Scientist: The starting design is an antibody Fv against a DUF3467 domain-containing protein from Thermoprotei. How does it sit?

Target: MMRVPKIIEKDGIIDEAKYSDVVRISHTYTSFILDFGYFIPPREGEEPKIYIHTRIYMSPQHAKLLLKALQDNIRKYEQKVGEIRLPEKREERPSTIIM

Starting design: VH: QVQLQESGPGLVKPSETLSLTCTVSGGSYSISWYYWGWIRQPPGKGLEWIGSIFQNEILFYNPSLKSRVTISVDTSKNQFSLKMNSMTAADTAVYYCARIQPEPKKKKPSKPLYYFQYWGQGTLVTVSS VL: QSALTQPPSVSGAPGQRVAISCTGSSANVRGGDAVHWYQQLPRTAPKLLIYGNDERPSGVPDRFSGSQSGTSASLVITGLQPEDEADYFCQSLVHPTRTSVFGTGTKVTVL

The two are predicted to dock like this:
Amino acid sequence: MMRVPKIIEKDGIIDEAKYSDVVRISHTYTSFILDFGYFIPPREGEEPKIYIHTRIYMSPQHAKLLLKALQDNIRKYEQKVGEIRLPEKREERPSTIIM
Amino acid sequence: QVQLQESGPGLVKPSETLSLTCTVSGGSYSISWYYWGWIRQPPGKGLEWIGSIFQNEILFYNPSLKSRVTISVDTSKNQFSLKMNSMTAADTAVYYCARIQPEPKKKKPSKPLYYFQYWGQGTLVTVSS
Amino acid sequence: QSALTQPPSVSGAPGQRVAISCTGSSANVRGGDAVHWYQQLPRTAPKLLIYGNDERPSGVPDRFSGSQSGTSASLVITGLQPEDEADYFCQSLVHPTRTSVFGTGTKVTVL
Repeated sequence: MMRVPKIIEKDGIIDEAKYSDVVRISHTYTSFILDFGYFIPPREGEEPKIYIHTRIYMSPQHAKLLLKALQDNIRKYEQKVGEIRLPEKREERPSTIIM
Repeated sequence: QVQLQESGPGLVKPSETLSLTCTVSGGSYSISWYYWGWIRQPPGKGLEWIGSIFQNEILFYNPSLKSRVTISVDTSKNQFSLKMNSMTAADTAVYYCARIQPEPKKKKPSKPLYYFQYWGQGTLVTVSS
Repeated sequence: QSALTQPPSVSGAPGQRVAISCTGSSANVRGGDAVHWYQQLPRTAPKLLIYGNDERPSGVPDRFSGSQSGTSASLVITGLQPEDEADYFCQSLVHPTRTSVFGTGTKVTVL
């Protein structure tokens, strides 16, 4: 009989949840690196910034499985909630995807 | 300096659609770089957030208003707009546009601050027969 | 719907100290969301007064200060002046829904 592993969550995980609207993906020969953060619009006289607050390492195999899992979940979301519309490519704002 | 100005009709009939425009001037970057919001205030009452927009298409709405509200951006005119259909007397209020400034908190920088840095002067919208 | 609770009014004589509380659920105030404060003079738009619990923007006098503890935030005005007579609103943002919530508002009267 195969059993599903029990999930154990860190105390207070909801209160410690982090916000991200930017991800930077890179890799070494042995690992994928996912850096999460958010965009900071420029104040008067300042440059635009991206603040990175979380770095996650995972194996290439796990990164590939993550891609599939996310794709599947997005499909389910669109079936129940509706199409996810994305901005047009001709936006003047810089892309948030960084390798 | 960045300035925001609301424009639109001051009088709307019940069941009709309100259409307001916020014109942004004095900024160094495209309005697509910023978060923008709409807030309203019924006479003598408090402030109510209506909704916000980022990157011209990423929208957040007050759940109680979501079915009636559309926010859009026209970057070529430095404008963003509010449409609210099925207006009633309860929707009589001063309507403000505002710019939202995200930035890291000192203690928990993984959750940004979101505050309304610059406000328009407001425009009164009365819903009456 | 989910408003932050403020006293309806506070008053003080010129030169005195007044404090305004802003109380919400633990998710809104204690759960990592900072509180911001706005001053609204009669018949004018709100103006940012304090952000991030305790940061003052340029041009705001140092007699205005803010703090946060537990489920409550506070705005303090020291050396109260006649021009401080206004409505004051707190505001917070709830993640990840990014829902903005304003306080019920406090009228400050200078006696």

Colleague: VH CDR-H1 lies against target Phe39, Pro41, Pro42 and Pro48, while CDR-H3 reaches from Arg43 across Tyr38 to Tyr19, which VL also touches. Numbering is sequential along each chain, and residues without a VH or VL label are the target's. All structures and binding outcomes here are computed, and none has been checked by experiment.

Scientist: VH Gln101 bonds to Pro41's backbone and touches Arg43, which salt-bridges VH Glu103. Does VH Q101Y/E103D improve affinity?

Colleague: No, predicted affinity is steady, so we keep the start. The aspartate preserves the salt bridge and the tyrosine adds a hydrogen bond to Arg43, but VH Tyr115 loses its own, perhaps an even trade.

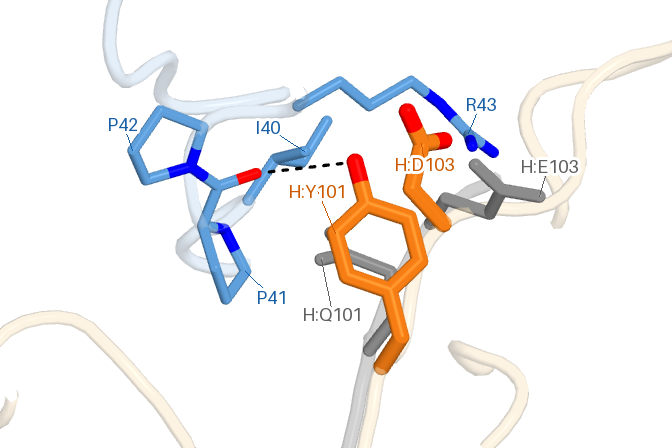
VH Q101Y/E103D near Pro41 and Arg43, with old side chains gray, new ones orange and target residues blue. In every panel, a dashed line is a polar contact in that particular model; the text goes by what most predictions agree on, which may be fewer bonds.

Scientist: VH Tyr34 contacts Pro41 and Pro42, and VH Gln55 touches Arg93. Does VH Y34H/Q55F bind more tightly or loosely?

Colleague: More tightly, by prediction, and it becomes the working design. Histidine keeps the hydrogen bond to Pro42's backbone, while phenylalanine finds no lasting partner. VH Ser28 gains bonds to Glu44 and VH Tyr35 meets Pro41, so the loop may settle better, though neither mutation can be credited alone.

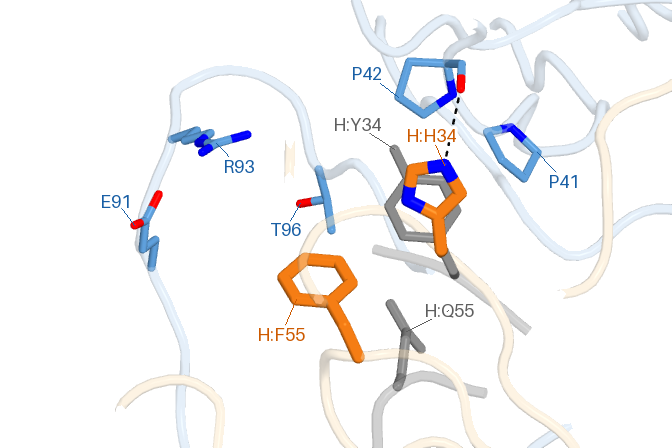
VH Y34H/Q55F with Pro41, Pro42 and Arg93.

Scientist: VH Tyr29 touches Pro42 and bonds to Glu46's backbone; VH Phe54 rests on Phe39 and Met99. Does VH Y29F/F54L help or harm?

Colleague: It harms predicted binding. The new phenylalanine packs well but lacks the hydroxyl for that bond, and leucine seems too small to reach either hydrophobic partner.

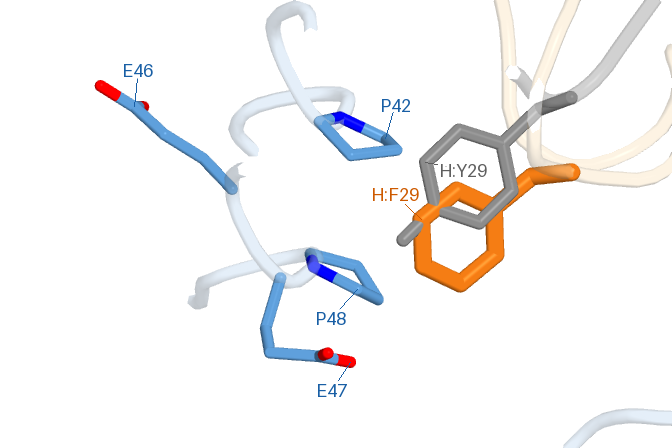
VH Y29F with Pro42, Glu46 and Pro48.

Scientist: VH Tyr114 grazes Asp21, and VL Gly31 grazes Asp15. Would VH Y114G/VL G31R strengthen the grip?

Colleague: No, modelled binding stays roughly where it was. Glycine makes no contact and arginine only brushes Asp15, suggesting both positions are peripheral.

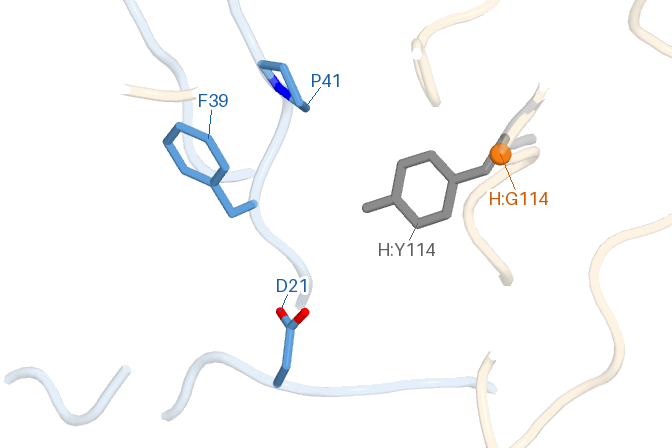
VH Y114G with Asp21, Phe39 and Pro41.

Scientist: VH Ser28 hydrogen-bonds to Glu44, and VH Pro112 nestles against Tyr19 and Tyr38. Would VH S28G/P112K beat the working design?

Colleague: Probably not; it is predicted to fall far short, with no reliable placement on the target. Glycine may loosen CDR-H1, while lysine replaces a rigid ring with a flexible, charged chain between aromatics.

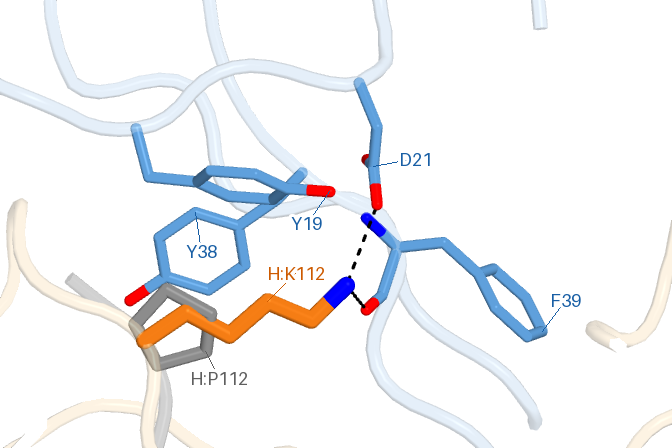
VH P112K with Tyr19 and Tyr38.

Scientist: VH Asn56 lightly touches Pro87 and Met99. True or false: VH N56L/P112M, which also replaces that proline, would outperform the working design.

Colleague: False, it is expected to underperform badly, again without a trustworthy pose. Losing the proline is the shared feature, hinting that a greasy side chain alone cannot replace it.

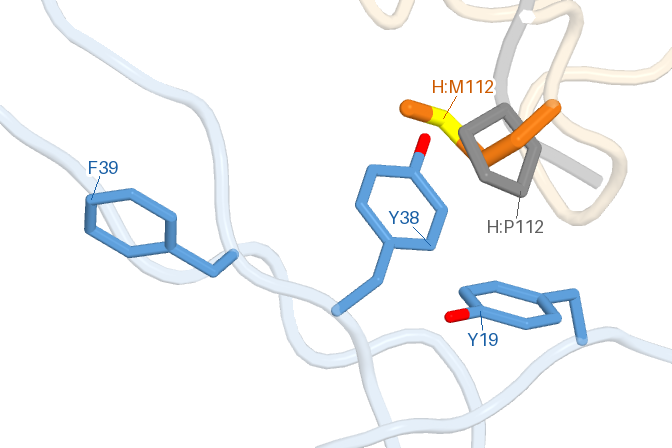
VH P112M with Tyr19 and Tyr38.

Scientist: Does VH S28K/F54L, at the contacts with Glu44 and Phe39, improve affinity?

Colleague: No, predicted affinity drops. Lysine swaps the Glu44 bonds for a salt bridge to Glu47, and leucine again loses Phe39 and Met99. That repeated loss suggests the aromatic ring matters.

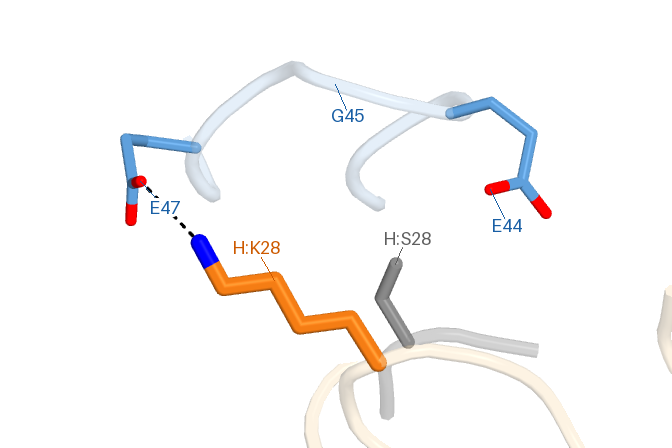
VH S28K with Glu44 and Glu47.

Scientist: VH Lys108 leans on Tyr51, and VH Tyr114 skims Asp21. Is VH K108R/Y114F tighter or looser?

Colleague: Looser, in the prediction. Arginine leaves Tyr51 and merely brushes Asp15, while phenylalanine meets Tyr19. Neighbouring contacts shift too, so even these conservative mutations may reposition CDR-H3.

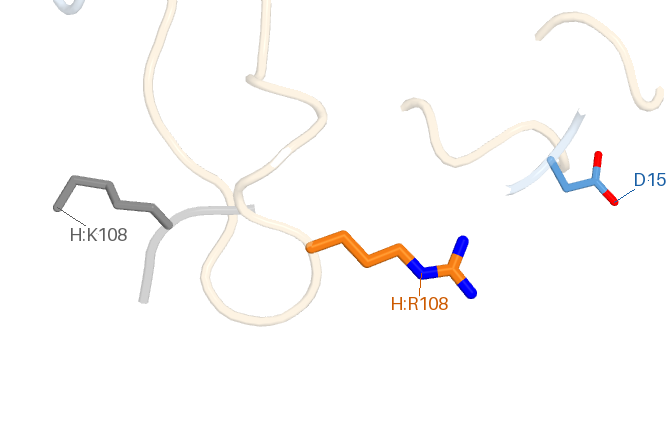
VH K108R near Asp15, with the old binder laid onto the new pose.

Scientist: VH Ser110 touches Lys18 and pairs backbones with Tyr19; VL Arg98 packs against Tyr19 and bonds to it. Does VH S110L/VL R98Y help or harm?

Colleague: It is predicted to harm. Leucine keeps the serine's contacts and adds His53, but the new tyrosine loses Tyr19, which is the likelier cost.

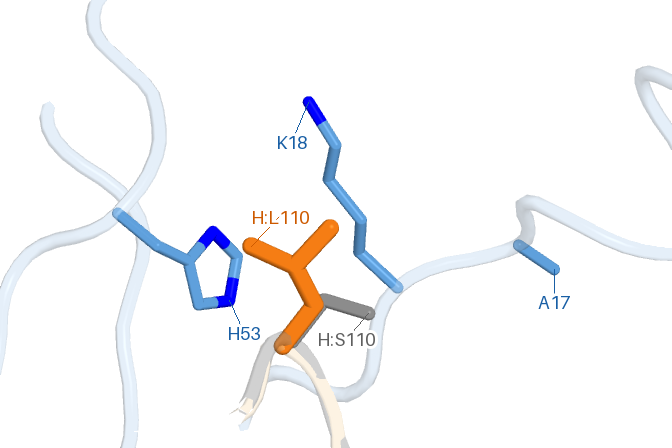
VH S110L with Lys18 and His53.

Scientist: VH Arg99 just reaches Glu44. Would VH R99E/S110R, also changing the serine beside Lys18, strengthen the grip?

Colleague: No, it weakens the modelled grip. The new arginine bonds to Asp15's backbone, but glutamate finds no partner and VH Ser28 lets go of Glu44. Removing positive charge near that acid may be responsible.

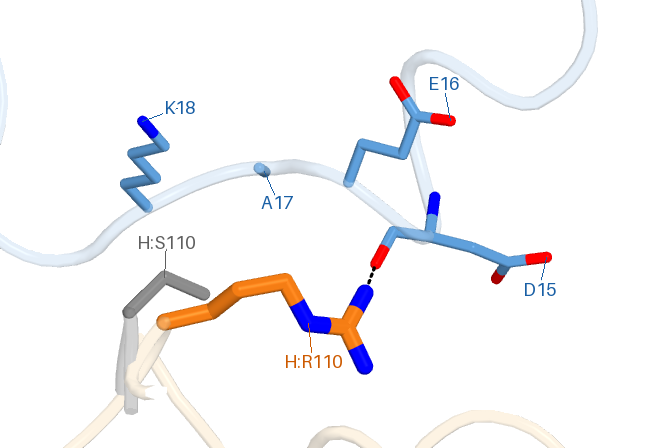
VH S110R with Asp15, Glu16 and Lys18.

Scientist: Would VH R99L/VL G31I, at the light contacts with Glu44 and Asp15, beat the working design?

Colleague: Probably not; the prediction falls short. Neither new side chain engages, and VH Ser28 again loses Glu44. Since leucine is neutral, the missing arginine explains both mutants better than repulsion does.

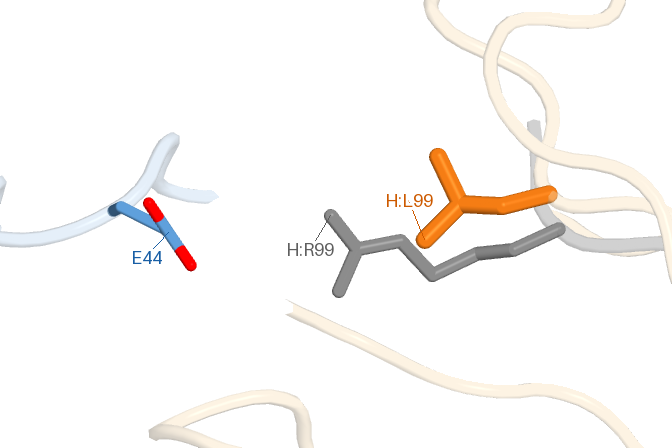
VH R99L near Glu44.

Scientist: VH Ile58 rests on Pro87, and VH Ser28 holds Glu44. True or false: VH S28A/I58F would outperform the working design.

Colleague: False, the two are predicted to tie, so neither mutation is kept. Alanine loses Glu44, while phenylalanine spans Pro87 and Met99. Either the extra packing compensates or the serine's bonds matter little.

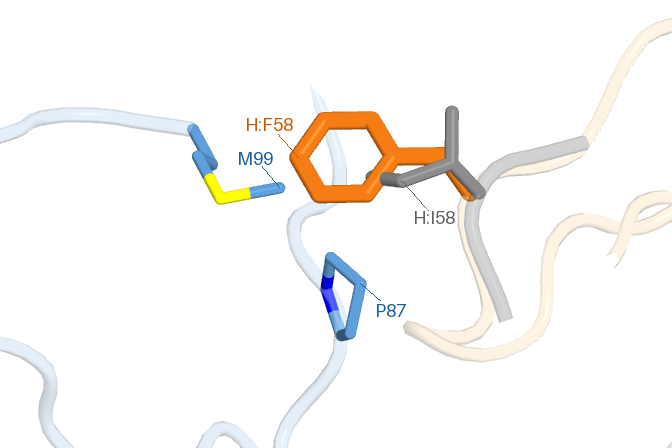
VH I58F with Pro87 and Met99.

Scientist: VL Arg30 has no regular partner, while VH Pro112 has its two tyrosines. Does VH P112T/VL R30F improve affinity?

Colleague: No, computed affinity drops. Phenylalanine stays unengaged and threonine still touches both tyrosines, so proline's contribution may be its constraint on the backbone.

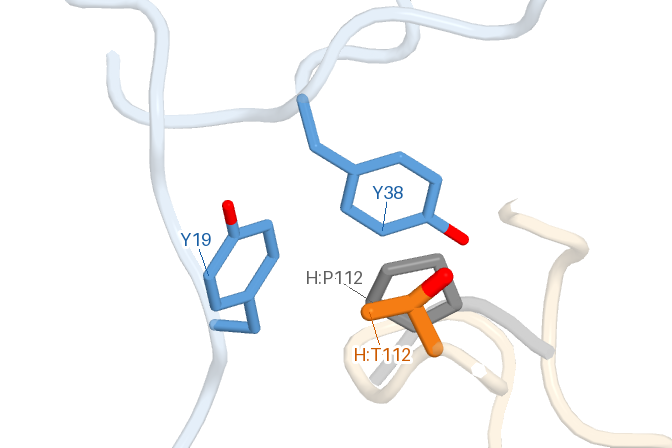
VH P112T with Tyr19 and Tyr38.

Scientist: VH K108I/P112W changes the residues against Tyr51 and that tyrosine pair. Tighter or looser?

Colleague: Looser, as modelled. Isoleucine loses Tyr51. Tryptophan reaches both tyrosines, but VH Ser110 loses its backbone bond to Tyr19, consistent with a distorted loop.

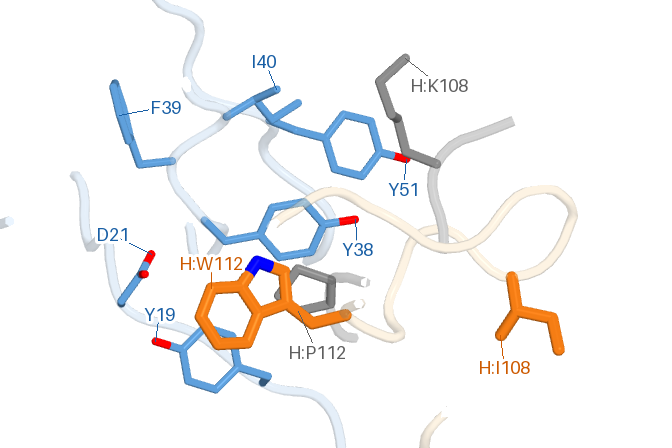
VH K108I/P112W with Tyr19, Tyr38 and Tyr51.

Scientist: VH Gly27 grazes Glu44, and VH Tyr29 contacts Pro42 and Glu46. Does VH G27T/Y29T help or harm?

Colleague: It harms the predicted binding. VH Thr27 gains a bond to Glu44, but VH Thr29 keeps only Pro42, apparently too short to reach Glu46. Losing glycine's flexibility could also contribute.

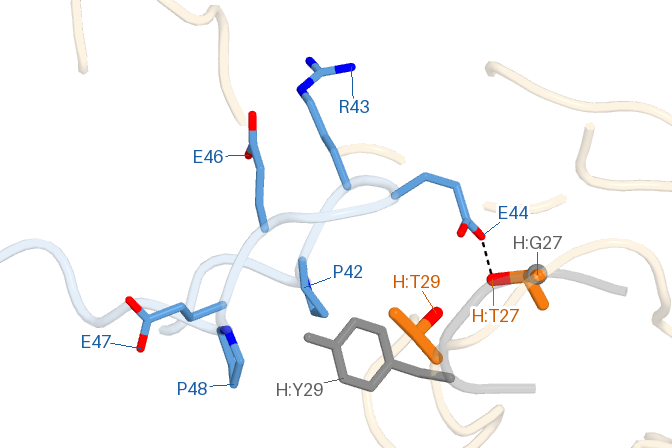
VH G27T/Y29T with Pro42, Glu44 and Glu46.

Scientist: VH Tyr35 lies against Pro41, and VH Lys111 against Tyr19. Would VH Y35P/K111R strengthen the grip?

Colleague: No, the expected grip weakens, although arginine bonds to the backbones of Ile14, Asp15 and Ala17. Proline still touches Pro41, but may strain CDR-H1, where VH Ser28 loses a bond.

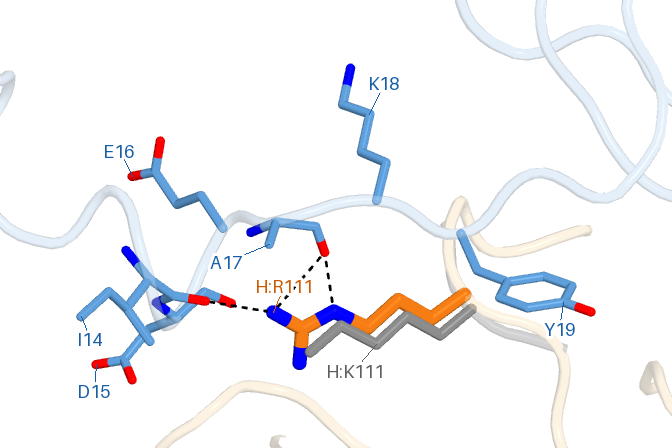
VH K111R with Ile14, Asp15 and Ala17.

Scientist: VH Pro102 also touches Pro41. Would VH P102A/K111R, with the same lysine replacement, beat the working design?

Colleague: Most likely, yes; it is predicted to bind better and becomes the working design. Alanine retains Pro41, and arginine bonds to the backbones of Ile14 and Ala17, plausibly because its guanidinium can serve several carbonyls. This casts suspicion on VH Y35P earlier, though alanine may share the credit here.

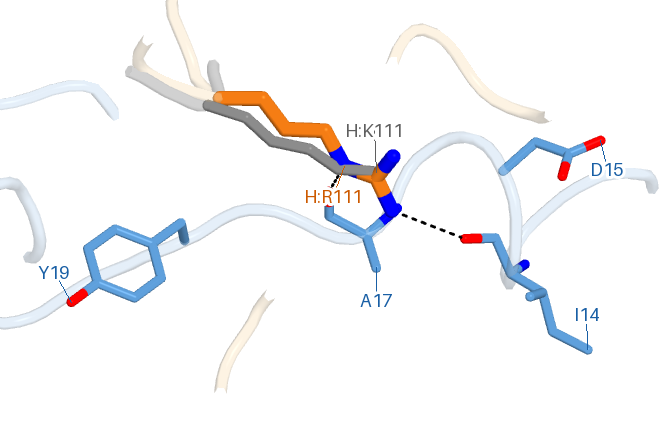
VH K111R with Ile14, Ala17 and Tyr19.

Scientist: VH Gly27 skims Glu44, and VH Glu57 rests on Pro87. True or false: VH G27D/E57D would outperform the working design.

Colleague: False, it is predicted to underperform. VH Asp27 finds no partner and may repel Glu44, while the shorter VH Asp57 hardly reaches Pro87. VH Tyr35 also loses Asp21, and VH Phe54 loses Phe39.

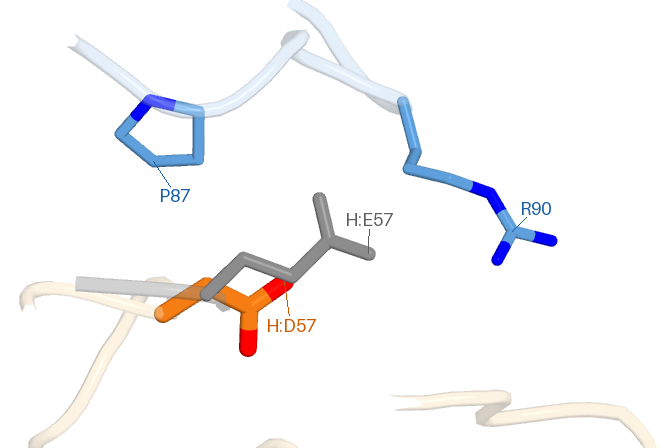
VH E57D with Pro87 and Arg90.

Scientist: Which design comes out best?

Colleague: The one carrying VH Y34H/Q55F/P102A/K111R. Its predicted binding is far better than the start's, with moderate confidence in the interface.

Final design: VH: QVQLQESGPGLVKPSETLSLTCTVSGGSYSISWHYWGWIRQPPGKGLEWIGSIFFNEILFYNPSLKSRVTISVDTSKNQFSLKMNSMTAADTAVYYCARIQAEPKKKKPSRPLYYFQYWGQGTLVTVSS VL: QSALTQPPSVSGAPGQRVAISCTGSSANVRGGDAVHWYQQLPRTAPKLLIYGNDERPSGVPDRFSGSQSGTSASLVITGLQPEDEADYFCQSLVHPTRTSVFGTGTKVTVL

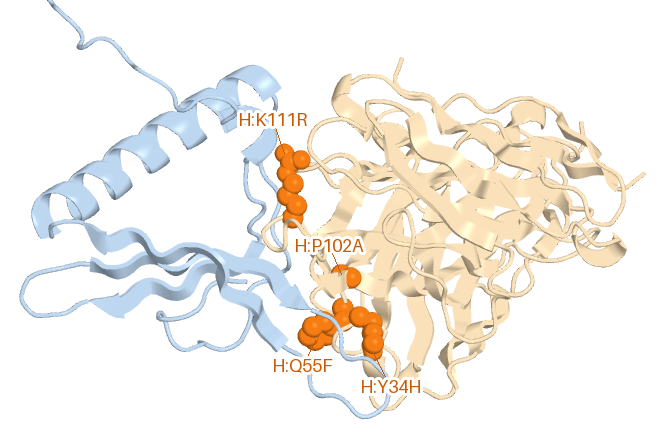
The final complex, target pale blue and binder pale orange, with side chains that differ from the start as orange spheres.

Scientist: What does this target want from a binder?

Colleague: The predictions favor rings against its aromatic and proline-rich surface: VH Tyr29, Trp33, His34 and Tyr35 around Pro41, Pro42 and Pro48, VH Phe54 on Phe39, and especially VH Pro112 against Tyr19 and Tyr38. Around these they favor matched polar partners: VH Arg111 for the backbone at Ile14 and Ala17, VH Arg99 for Glu44, VL Arg98 for Tyr19 and Asp21, and an acid at VH 103 for Arg43.

They disfavor replacing VH Pro112, shrinking VH Tyr29 or Phe54, putting proline at VH 35 and adding acids near Glu44. Because mutations come in pairs, each of these preferences is an inference.